# Fitting a nanobody to an acidic patch on acyl carrier protein

Acidic side chains are costly to bury. A binder that covers them strips away their water and has to offer hydrogen bonds or positive charge in return. That is the problem posed by this largely helical site on an acyl carrier protein from Enterobacteriaceae, where aspartates and glutamates sit among nonpolar residues.

Target sequence: MLDTTEQRIYELIKPWCGRSWLTRRAPELTGETSLNITLKMDPEDTAELLVTLFSEFGLNPDDVDLSVYYPRRRGQEIPLTIDMLVSSVRSGKWLYK

Starting nanobody: DVQLVESGGGLVQAGGSLRLSCAASGFTFSTILMYWGRQAPGKGREWVSGIVVKNGNTAYASSVKGRFTISRDNAKNTLYLQMNNLKPEDTALYYCARWESDTEDEYVLKYWGQGTQVTVSS

Co-folded model of the target and the binder:
């Protein structure tokens, strides 16, 4: 069972999940799930999620370099994963670029 | 291209109020996020408040919630921060910022203004 913090993070992310047309089920979220690549969230949706999550947990969205996850050149994206969010919330600051 | 210019800072006594403005010009992209940050002497940058453009949702740091109100005027392309019941710990350089996306490439850029100084005397 996930702890309360991790469970809350998954709850905040769930509204952005689509359903597989093959299985008719929402994909199972794991720490390896990425907002930009797995969930294919556009930058606006990612920004909304980050501001919401960071405001709730006292992190600073200013520390996130969104161009790393949404770069000018396609195929150069670094995954923005749920584990990255969980680790940053637990540490009290954004740990990545 | 893009320019953000803050104004409205100054010296004020504790308990007082100020209204900050951030005028934006030169934008050719879709704005994702508009926000205020601050940096006090000897401290890192601190998030203050933001507006998510897509839905108009606002967010506030716990240290300012209930005292500060973020708003915008789309016709003037201006972001505001109304600061009430100011405290000495609010003393900082206040800057506005934006996240912009290029809709063709989904490329995201961050822009910051130079800031406006707010000093709250005890």
């Amino acid at each position: 069972m996930l702890d309360t913090t991790e469970q809350r993070i998954y709850e905040l992310i769930k509204p952005w999940c689509g359903r597989s047309w093959l299985t008719r089920r929402a994909p199972e979220l794991t720490g390896e799930t990425s907002l930009n690549i797995t969930l294919k969230m556009d930058p606006e949706d990612t920004a909304e999620l980050l501001v919401t999550l960071f405001s709730e947990f006292g992190l600073n969205p200013d520390d996130v370099d969104l161009s790393v996850y949404y770069p000018r050149r396609r195929g150069q994206e670094i995954p923005l994963t749920i584990d990255m969010l969980v680790s940053s919330v637990r540490s009290g600051k954004w740990l990545y670029k | 291209d893009v320019q953000l210019v803050e104004s409205g800072g100054g010296l004020v006594q504790a308990g007082g109020s100020l209204r900050l403005s951030c005028a934006a010009s030169g934008f050719t992209f879709s704005t994702i996020l508009m926000y205020w940050g601050r940096q006090a002497p000897g401290k890192g940058r601190e998030w203050v408040s933001g507006i998510v453009v897509k839905n108009g949702n606002t967010a506030y740091a716990s240290s300012v919630k209930g005292r500060f109100t973020i708003s915008r005027d789309n016709a003037k392309n201006t972001l505001y921060l109304q600061m009430n019941n100011l405290k000495p710990e609010d003393t900082a350089l206040y800057y506005c910022a934006r996240w912009e996306s290029d809709t063709e490439d989904e490329y995201v850029l961050k822009y910051w203004g130079q800031g406006t100084q707010v000093t709250v005397s005890s």

All structures and outcomes here are computed predictions, not laboratory measurements. Each round edits the incumbent, the best nanobody so far. Numbering runs sequentially along each chain instead of following an antibody scheme.

## Round 1: What does L33K + E106V do?

Result: Predicted affinity decreases sharply, and the starting design stays.

In that design, CDR1's Leu33 rests against target Val51, and CDR3's Glu106 against target Pro43. The variant cannot be placed reliably, so its contacts are unknown. Putting a charged lysine beside a nonpolar valine is one plausible cost.

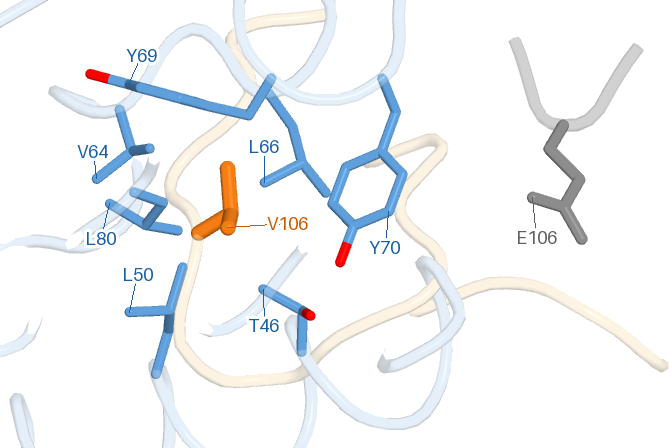
E106V, overlaid on the earlier pose, with the old side chain gray, the new one orange, and target residues including Leu66 and Tyr70 blue. Here and below, any dashes link polar atoms that lie close in one sampled model; the description keeps to bonds found in a majority of the models.

## Round 2: How does K54Q + Y107W fare?

Result: The score is about level, so neither edit is kept.

In CDR2, Gln54 replaces lysine's salt bridge to target Asp45 with a hydrogen bond. In CDR3, Trp107 still lies against target Arg72 but gives up tyrosine's contact with target Pro71. Each substitute preserves part of the old role, which may be enough.

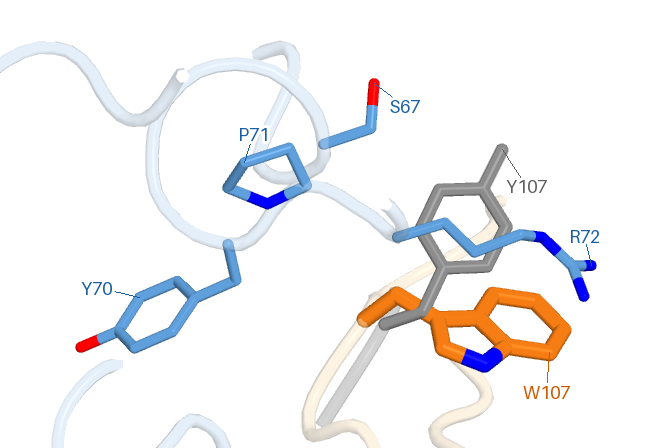
Y107W beside target Tyr70, Pro71 and Arg72.

## Round 3: What happens with Y35R + N55S?

Result: The variant is far inferior by the score.

CDR1's Tyr35 touches and hydrogen-bonds to target Asp62. Arg35 forms a salt bridge there, but the binder's Arg45 loses its own, suggesting that the arginines compete for one carboxylate. In CDR2, Ser55 keeps the hydrogen bond that asparagine makes to target Glu48.

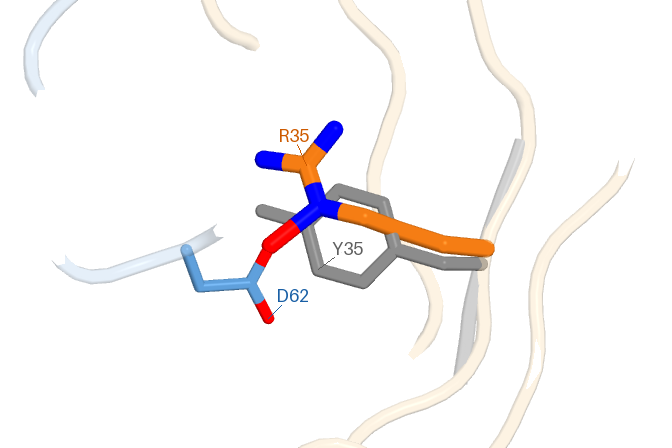
Y35R next to target Asp62.

## Round 4: Does N57K + K110Q change the prediction?

Result: This pair is predicted to strengthen binding and becomes the incumbent.

CDR2's Asn57 only grazes target Glu48, whereas the longer Lys57 lies along it and hydrogen-bonds to target Thr52. In CDR3, replacing Lys110 with glutamine shifts the hydrogen bonds from the target backbone at Asp62 and Val64 to Val64 and Leu66. Lysine suits an acidic neighbor, and a neutral amide suits backbone groups, so either edit could be responsible.

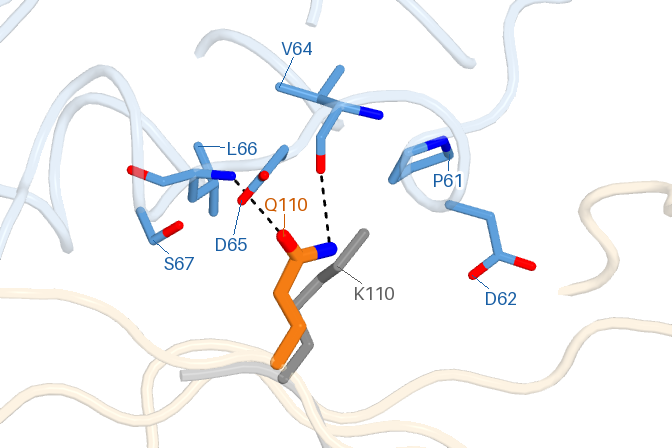
K110Q alongside target Asp62, Val64 and Leu66.

## Round 5: What follows from K57R + W99Y?

Result: The design underperforms heavily in silico.

Arg57 keeps the bond to target Thr52 but leaves target Glu48. CDR3's Trp99 spans target Ala47, Pro61 and Leu66; the smaller Tyr99 retains only Leu66 of these and bonds to the target backbone at Val64. Nearby contacts shift too: binder Arg45 loses its salt bridge, and binder Glu106 approaches the like-charged target Asp42. Reduced nonpolar coverage is a likely contributor.

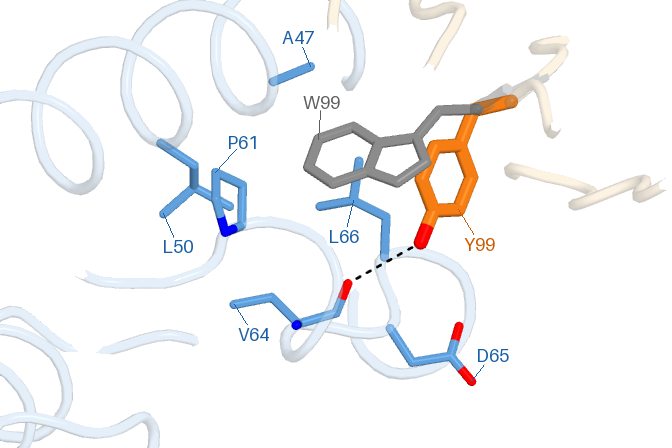
W99Y among target Ala47, Pro61, Val64 and Leu66.

## Round 6: What is the effect of D105E + Q110D?

Result: These CDR3 edits are expected to reduce affinity greatly.

The incumbent's Asp105 just brushes target Arg72, while its Gln110 bonds to the target backbone. No dependable structure emerges for the variant. Aspartate at 110 cannot donate glutamine's hydrogen bonds, and the acidic surface may repel it.

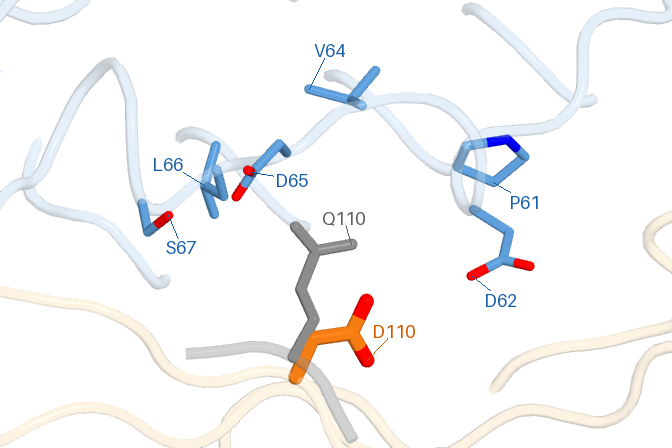
Q110D with target Asp62, Val64, Asp65 and Leu66.

## Round 7: How does I32Y + K57R + S101I + Y107E compare?

Result: It is far inferior to the incumbent by the score.

Before editing, CDR1's Ile32 sits on target Pro43 and Glu44, Lys57 bonds to target Thr52, CDR3's Ser101 skims target Pro43, and Tyr107 covers target Pro71 and Arg72. The variant's placement is uncertain, and with edits in all three loops, no single cause can be identified.

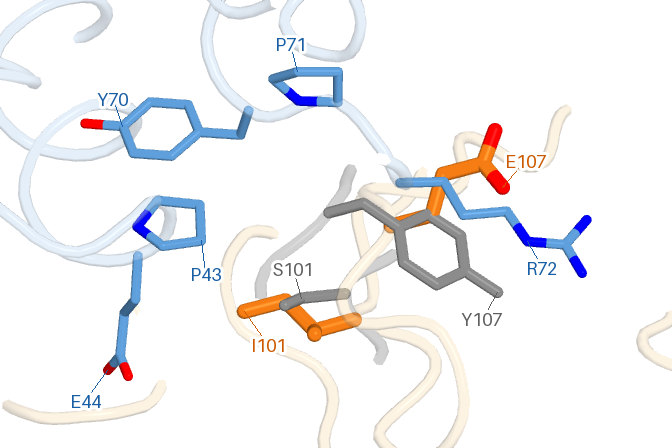
Y107E and S101I with target Pro43, Glu44, Pro71 and Arg72.

## Round 8: What does Y107L + V108Y do?

Result: Predicted affinity decreases by a wide margin.

Leu107 hardly reaches target Arg72, giving up tyrosine's packing and hydrogen bond. CDR3's Val108 nestles among target Pro43, Leu66 and Tyr70 and makes a backbone-to-backbone hydrogen bond with that tyrosine. Tyr108 touches the same residues without the bond, and binder Ile32 and Glu106 come off target Pro43. The larger ring may wedge the surfaces apart.

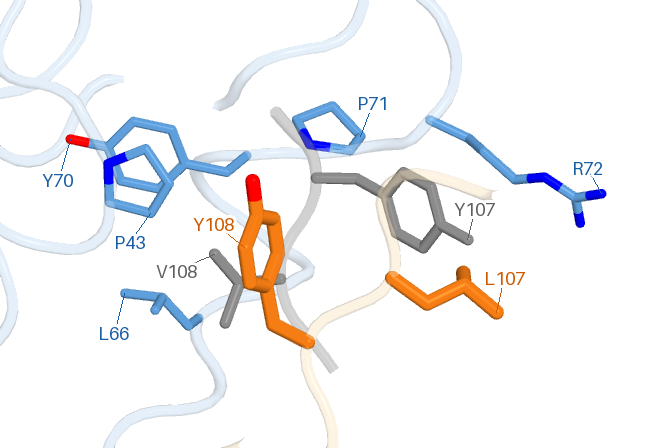
V108Y and Y107L against target Pro43, Leu66, Tyr70 and Arg72.

## Round 9: Where does K54R + S101V land?

Result: Predicted affinity is essentially unchanged, and the incumbent stays.

Arg54 keeps lysine's contacts with target Glu44 and Asp45 and adds a salt bridge to target Asp42. Val101 settles onto target Pro43, which serine only skims. However, binder Glu106 leaves that proline, and binder Val108 loses its packing and backbone bond with target Tyr70. The gains and losses may cancel.

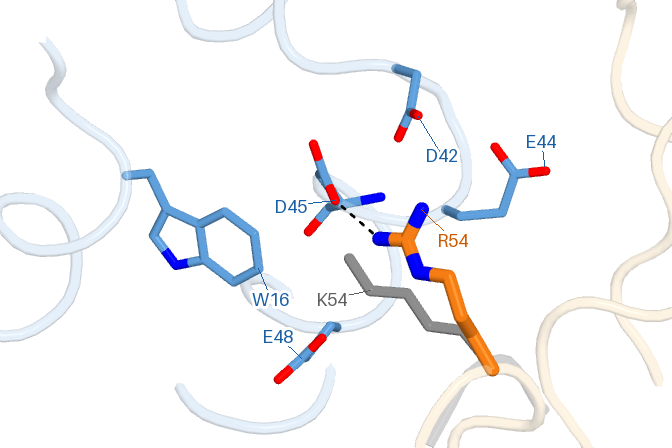
K54R near target Asp42, Glu44 and Asp45.

## Round 10: What comes of T31A + S101V + D105E + E106G?

Result: The variant outperforms the incumbent in silico, and all four edits carry forward.

Val101 again meets target Pro43, while Gly106 largely gives up glutamate's contact with it. CDR1 position 31 has no lasting target contact before or after, and position 105 still only brushes target Arg72. Covering the proline with valine while removing an acid near target Asp42 makes chemical sense, though no edit is tested alone.

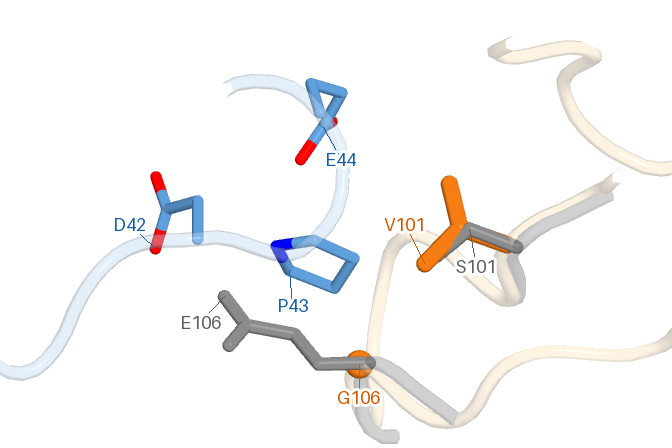
E106G and S101V around target Asp42, Pro43 and Glu44.

## Round 11: How does K54R + Y107F perform?

Result: The two designs roughly tie by the score, so the incumbent holds.

Arg54 again bridges target Asp42 as well as Asp45, and it touches target Glu44. Phe107 covers target Pro71 and Arg72 just as tyrosine does, suggesting that the ring matters more than the hydroxyl. The extra salt bridge brings no evident benefit.

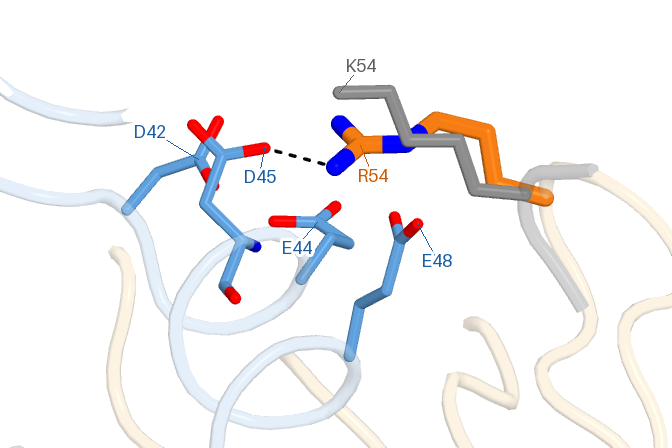
K54R facing target Asp42, Glu44, Asp45 and Glu48.

## Round 12: What about E105D + Q110F?

Result: The pair is predicted to weaken binding substantially.

Phe110 lies against target Asp65 and Leu66 but cannot make glutamine's backbone bonds. Binder Trp99 also loses target Pro61, and binder Trp112 loses its bond to target Asp62, so the bulky ring may be displacing its neighbors. Position 105 trades a glancing contact with target Arg72 for one with Arg74.

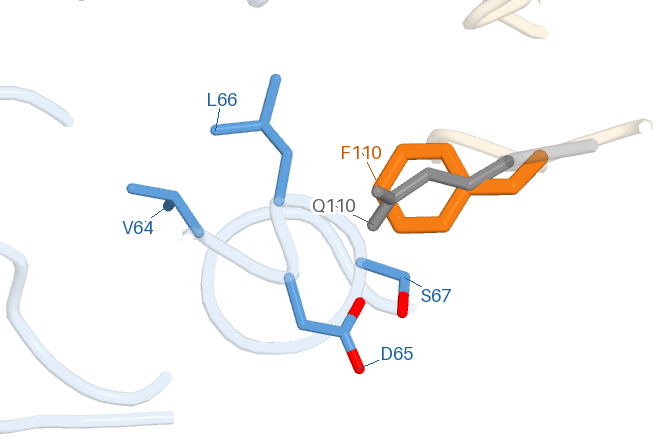
Q110F beside target Val64, Asp65 and Leu66.

## Round 13: Does I32V + E105D make a difference?

Result: Expected affinity decreases steeply.

Each side chain loses just one carbon. Val32 keeps target Glu44 and picks up Ala47 but lets go of Pro43, while Asp105 loses its faint contact with target Arg72. Uncovering the proline may matter, although these modest changes do not fully explain so large a drop.

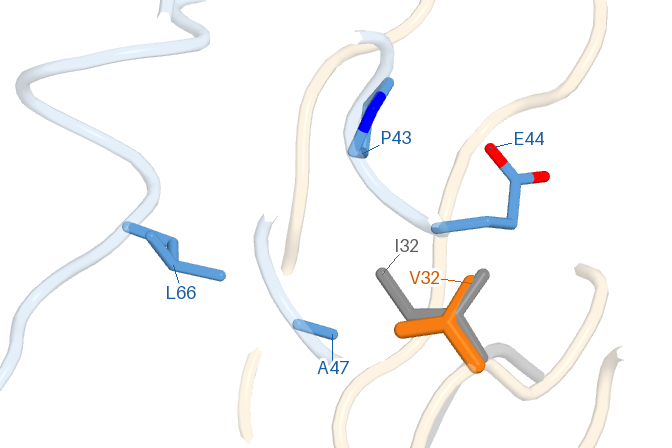
I32V with target Pro43, Glu44 and Ala47.

## Round 14: What happens with I32H + G106W?

Result: In silico, the variant underperforms badly.

His32 hydrogen-bonds to target Glu44 but lacks isoleucine's contact with target Pro43. Trp106 spreads across the target from Lys40 to Pro43, whereas glycine touches very little. The added surface either fails to offset the change at 32 or carries a cost of its own.

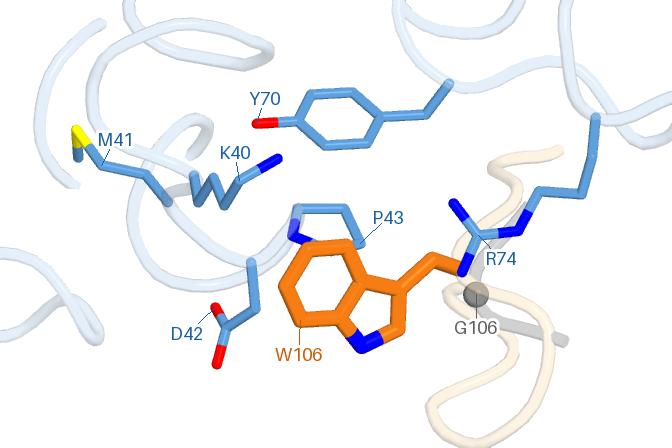
G106W along target Lys40, Met41, Asp42 and Pro43.

## Round 15: How does I32Y + Q110K fare?

Result: The combination is expected to reduce affinity sharply.

Tyr32 trades target Pro43 for Ala47. Lys110 leaves glutamine's backbone partners for target Asp62, forming a backbone bond and a salt bridge. Meanwhile, binder Tyr95 loses its hold on that aspartate, and binder Arg45 loses its backbone bond to target Asn60. As in round 3, another positive charge here may disrupt existing partners.

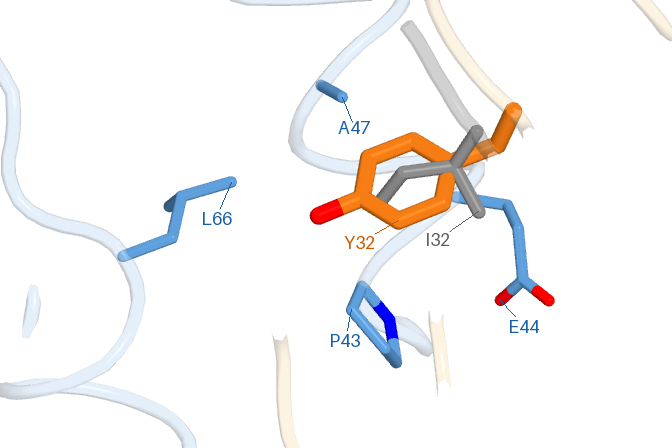
I32Y near target Pro43, Glu44 and Ala47.

## Round 16: What is the effect of V52Y + V108S?

Result: By the score, this design is far inferior.

Ser108 keeps the backbone bond with target Tyr70 and adds a bond to the target backbone at Leu66, but valine's nonpolar packing disappears. In CDR2, Tyr52 touches target Val51 as well as Glu48, while binder Lys57 loses its bond to target Thr52. Lost packing and crowding in CDR2 are both plausible causes.

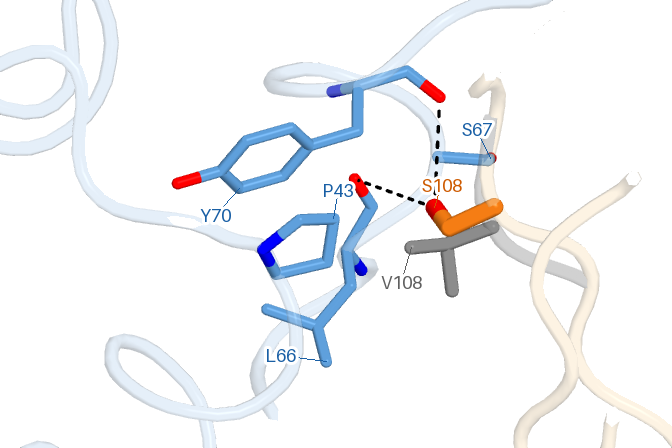
V108S among target Pro43, Leu66 and Tyr70.

## Round 17: What does F29L + Q110S do?

Result: Predicted affinity increases, making this the new incumbent.

CDR1 position 29 has no persistent target contact in either form. Ser110 has none either, giving up glutamine's backbone bonds and its contact with target Asp65. The contacts do not explain the gain. A small neutral residue might leave its neighbors more room, or Leu29 might adjust the shape of CDR1.

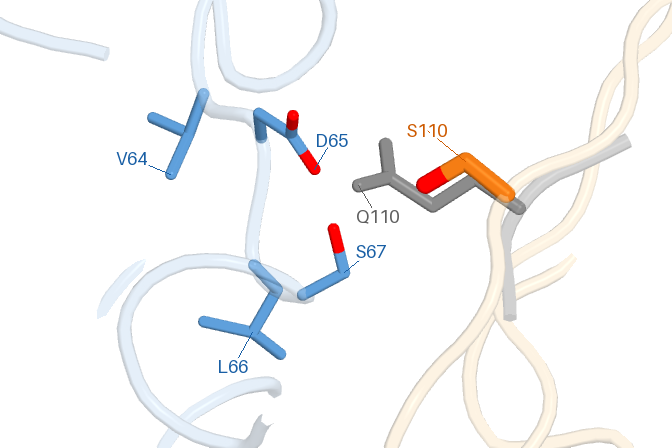
Q110S alongside target Val64, Asp65 and Leu66.

## Round 18: Where does Y35G + Y107D land?

Result: The edits are predicted to weaken binding greatly.

They remove one ring that bonds to target Asp62 and another that covers target Pro71 and Arg72. The variant has no trustworthy bound arrangement to inspect, but losing both rings while adding negative charge is a reasonable explanation.

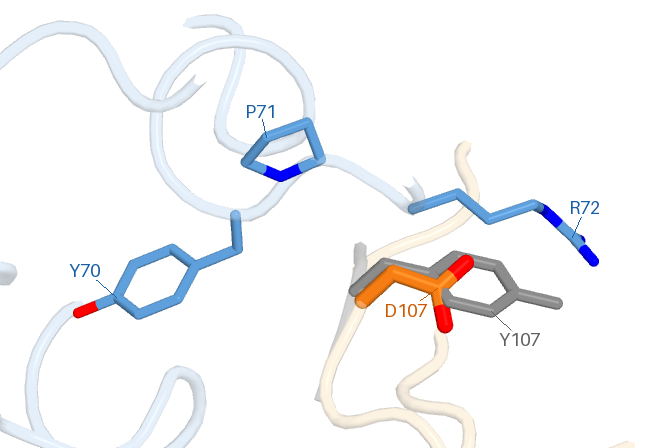
Y107D with target Tyr70, Pro71 and Arg72.

## Round 19: How does L29S + K54S compare?

Result: The variant is inferior by the score and is set aside.

Ser54 loses lysine's salt bridge to target Asp45 and finds no replacement. Glutamine and arginine both reach that aspartate in variants that score level, so serine may simply be too short. Position 29 remains off the interface, though an effect on the loop's own packing is possible.

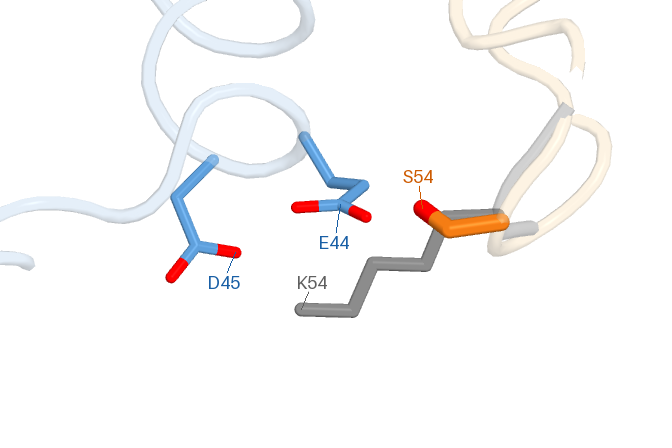
K54S opposite target Glu44 and Asp45.

## What this target wants from a binder

The best design is the one from round 17, carrying F29L + T31A + N57K + S101V + D105E + E106G + K110S relative to the start. It is far superior to the starting nanobody by the score, and its interface is modelled with confidence.

Final sequence: DVQLVESGGGLVQAGGSLRLSCAASGFTLSAILMYWGRQAPGKGREWVSGIVVKNGKTAYASSVKGRFTISRDNAKNTLYLQMNNLKPEDTALYYCARWEVDTEEGYVLSYWGQGTQVTVSS

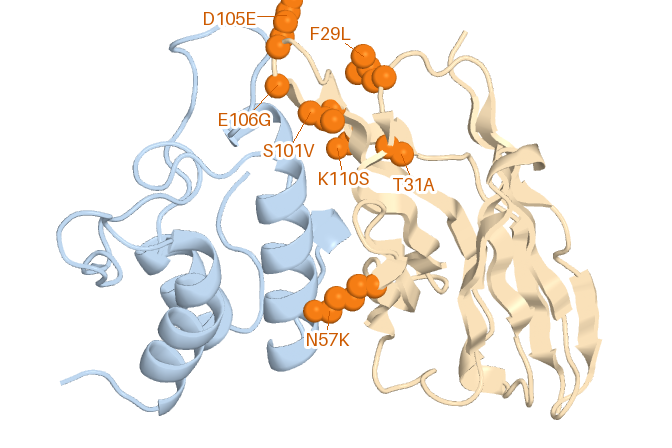
The final complex, with the target pale blue, the binder pale orange, and side chains that differ from the start as orange spheres.

The predictions favor closely fitted nonpolar side chains over the target's nonpolar residues. The binder's Ile32, Val101 and Val108 surround target Pro43, with Val108 also bonding to target Tyr70 through the backbone. Trp99 covers target Ala47, Leu50, Pro61 and Leu66, while Leu33 and Val52 meet target Val51. An aromatic ring is preferred at binder position 107. Every variant altering binder position 32, 99 or 108 scores far lower, though always alongside other edits.

For the acids, the predictions favor well-placed hydrogen-bond donors. Target Asp62 is held by the binder's Tyr35 and framework residues Arg45, Tyr95 and Trp112, with framework Trp47 against target Asn60 and Pro61. In CDR2, Asn55 bonds to target Glu48, Lys57 bonds to target Thr52, and position 54 suits a donor long enough to reach target Asp45.

The best-scoring design keeps binder positions 106 and 110 small and neutral. The predictions argue against bulk or negative charge there, against extra positive charges crowding target Asp62, and against trading fitted nonpolar packing for a new hydrogen bond.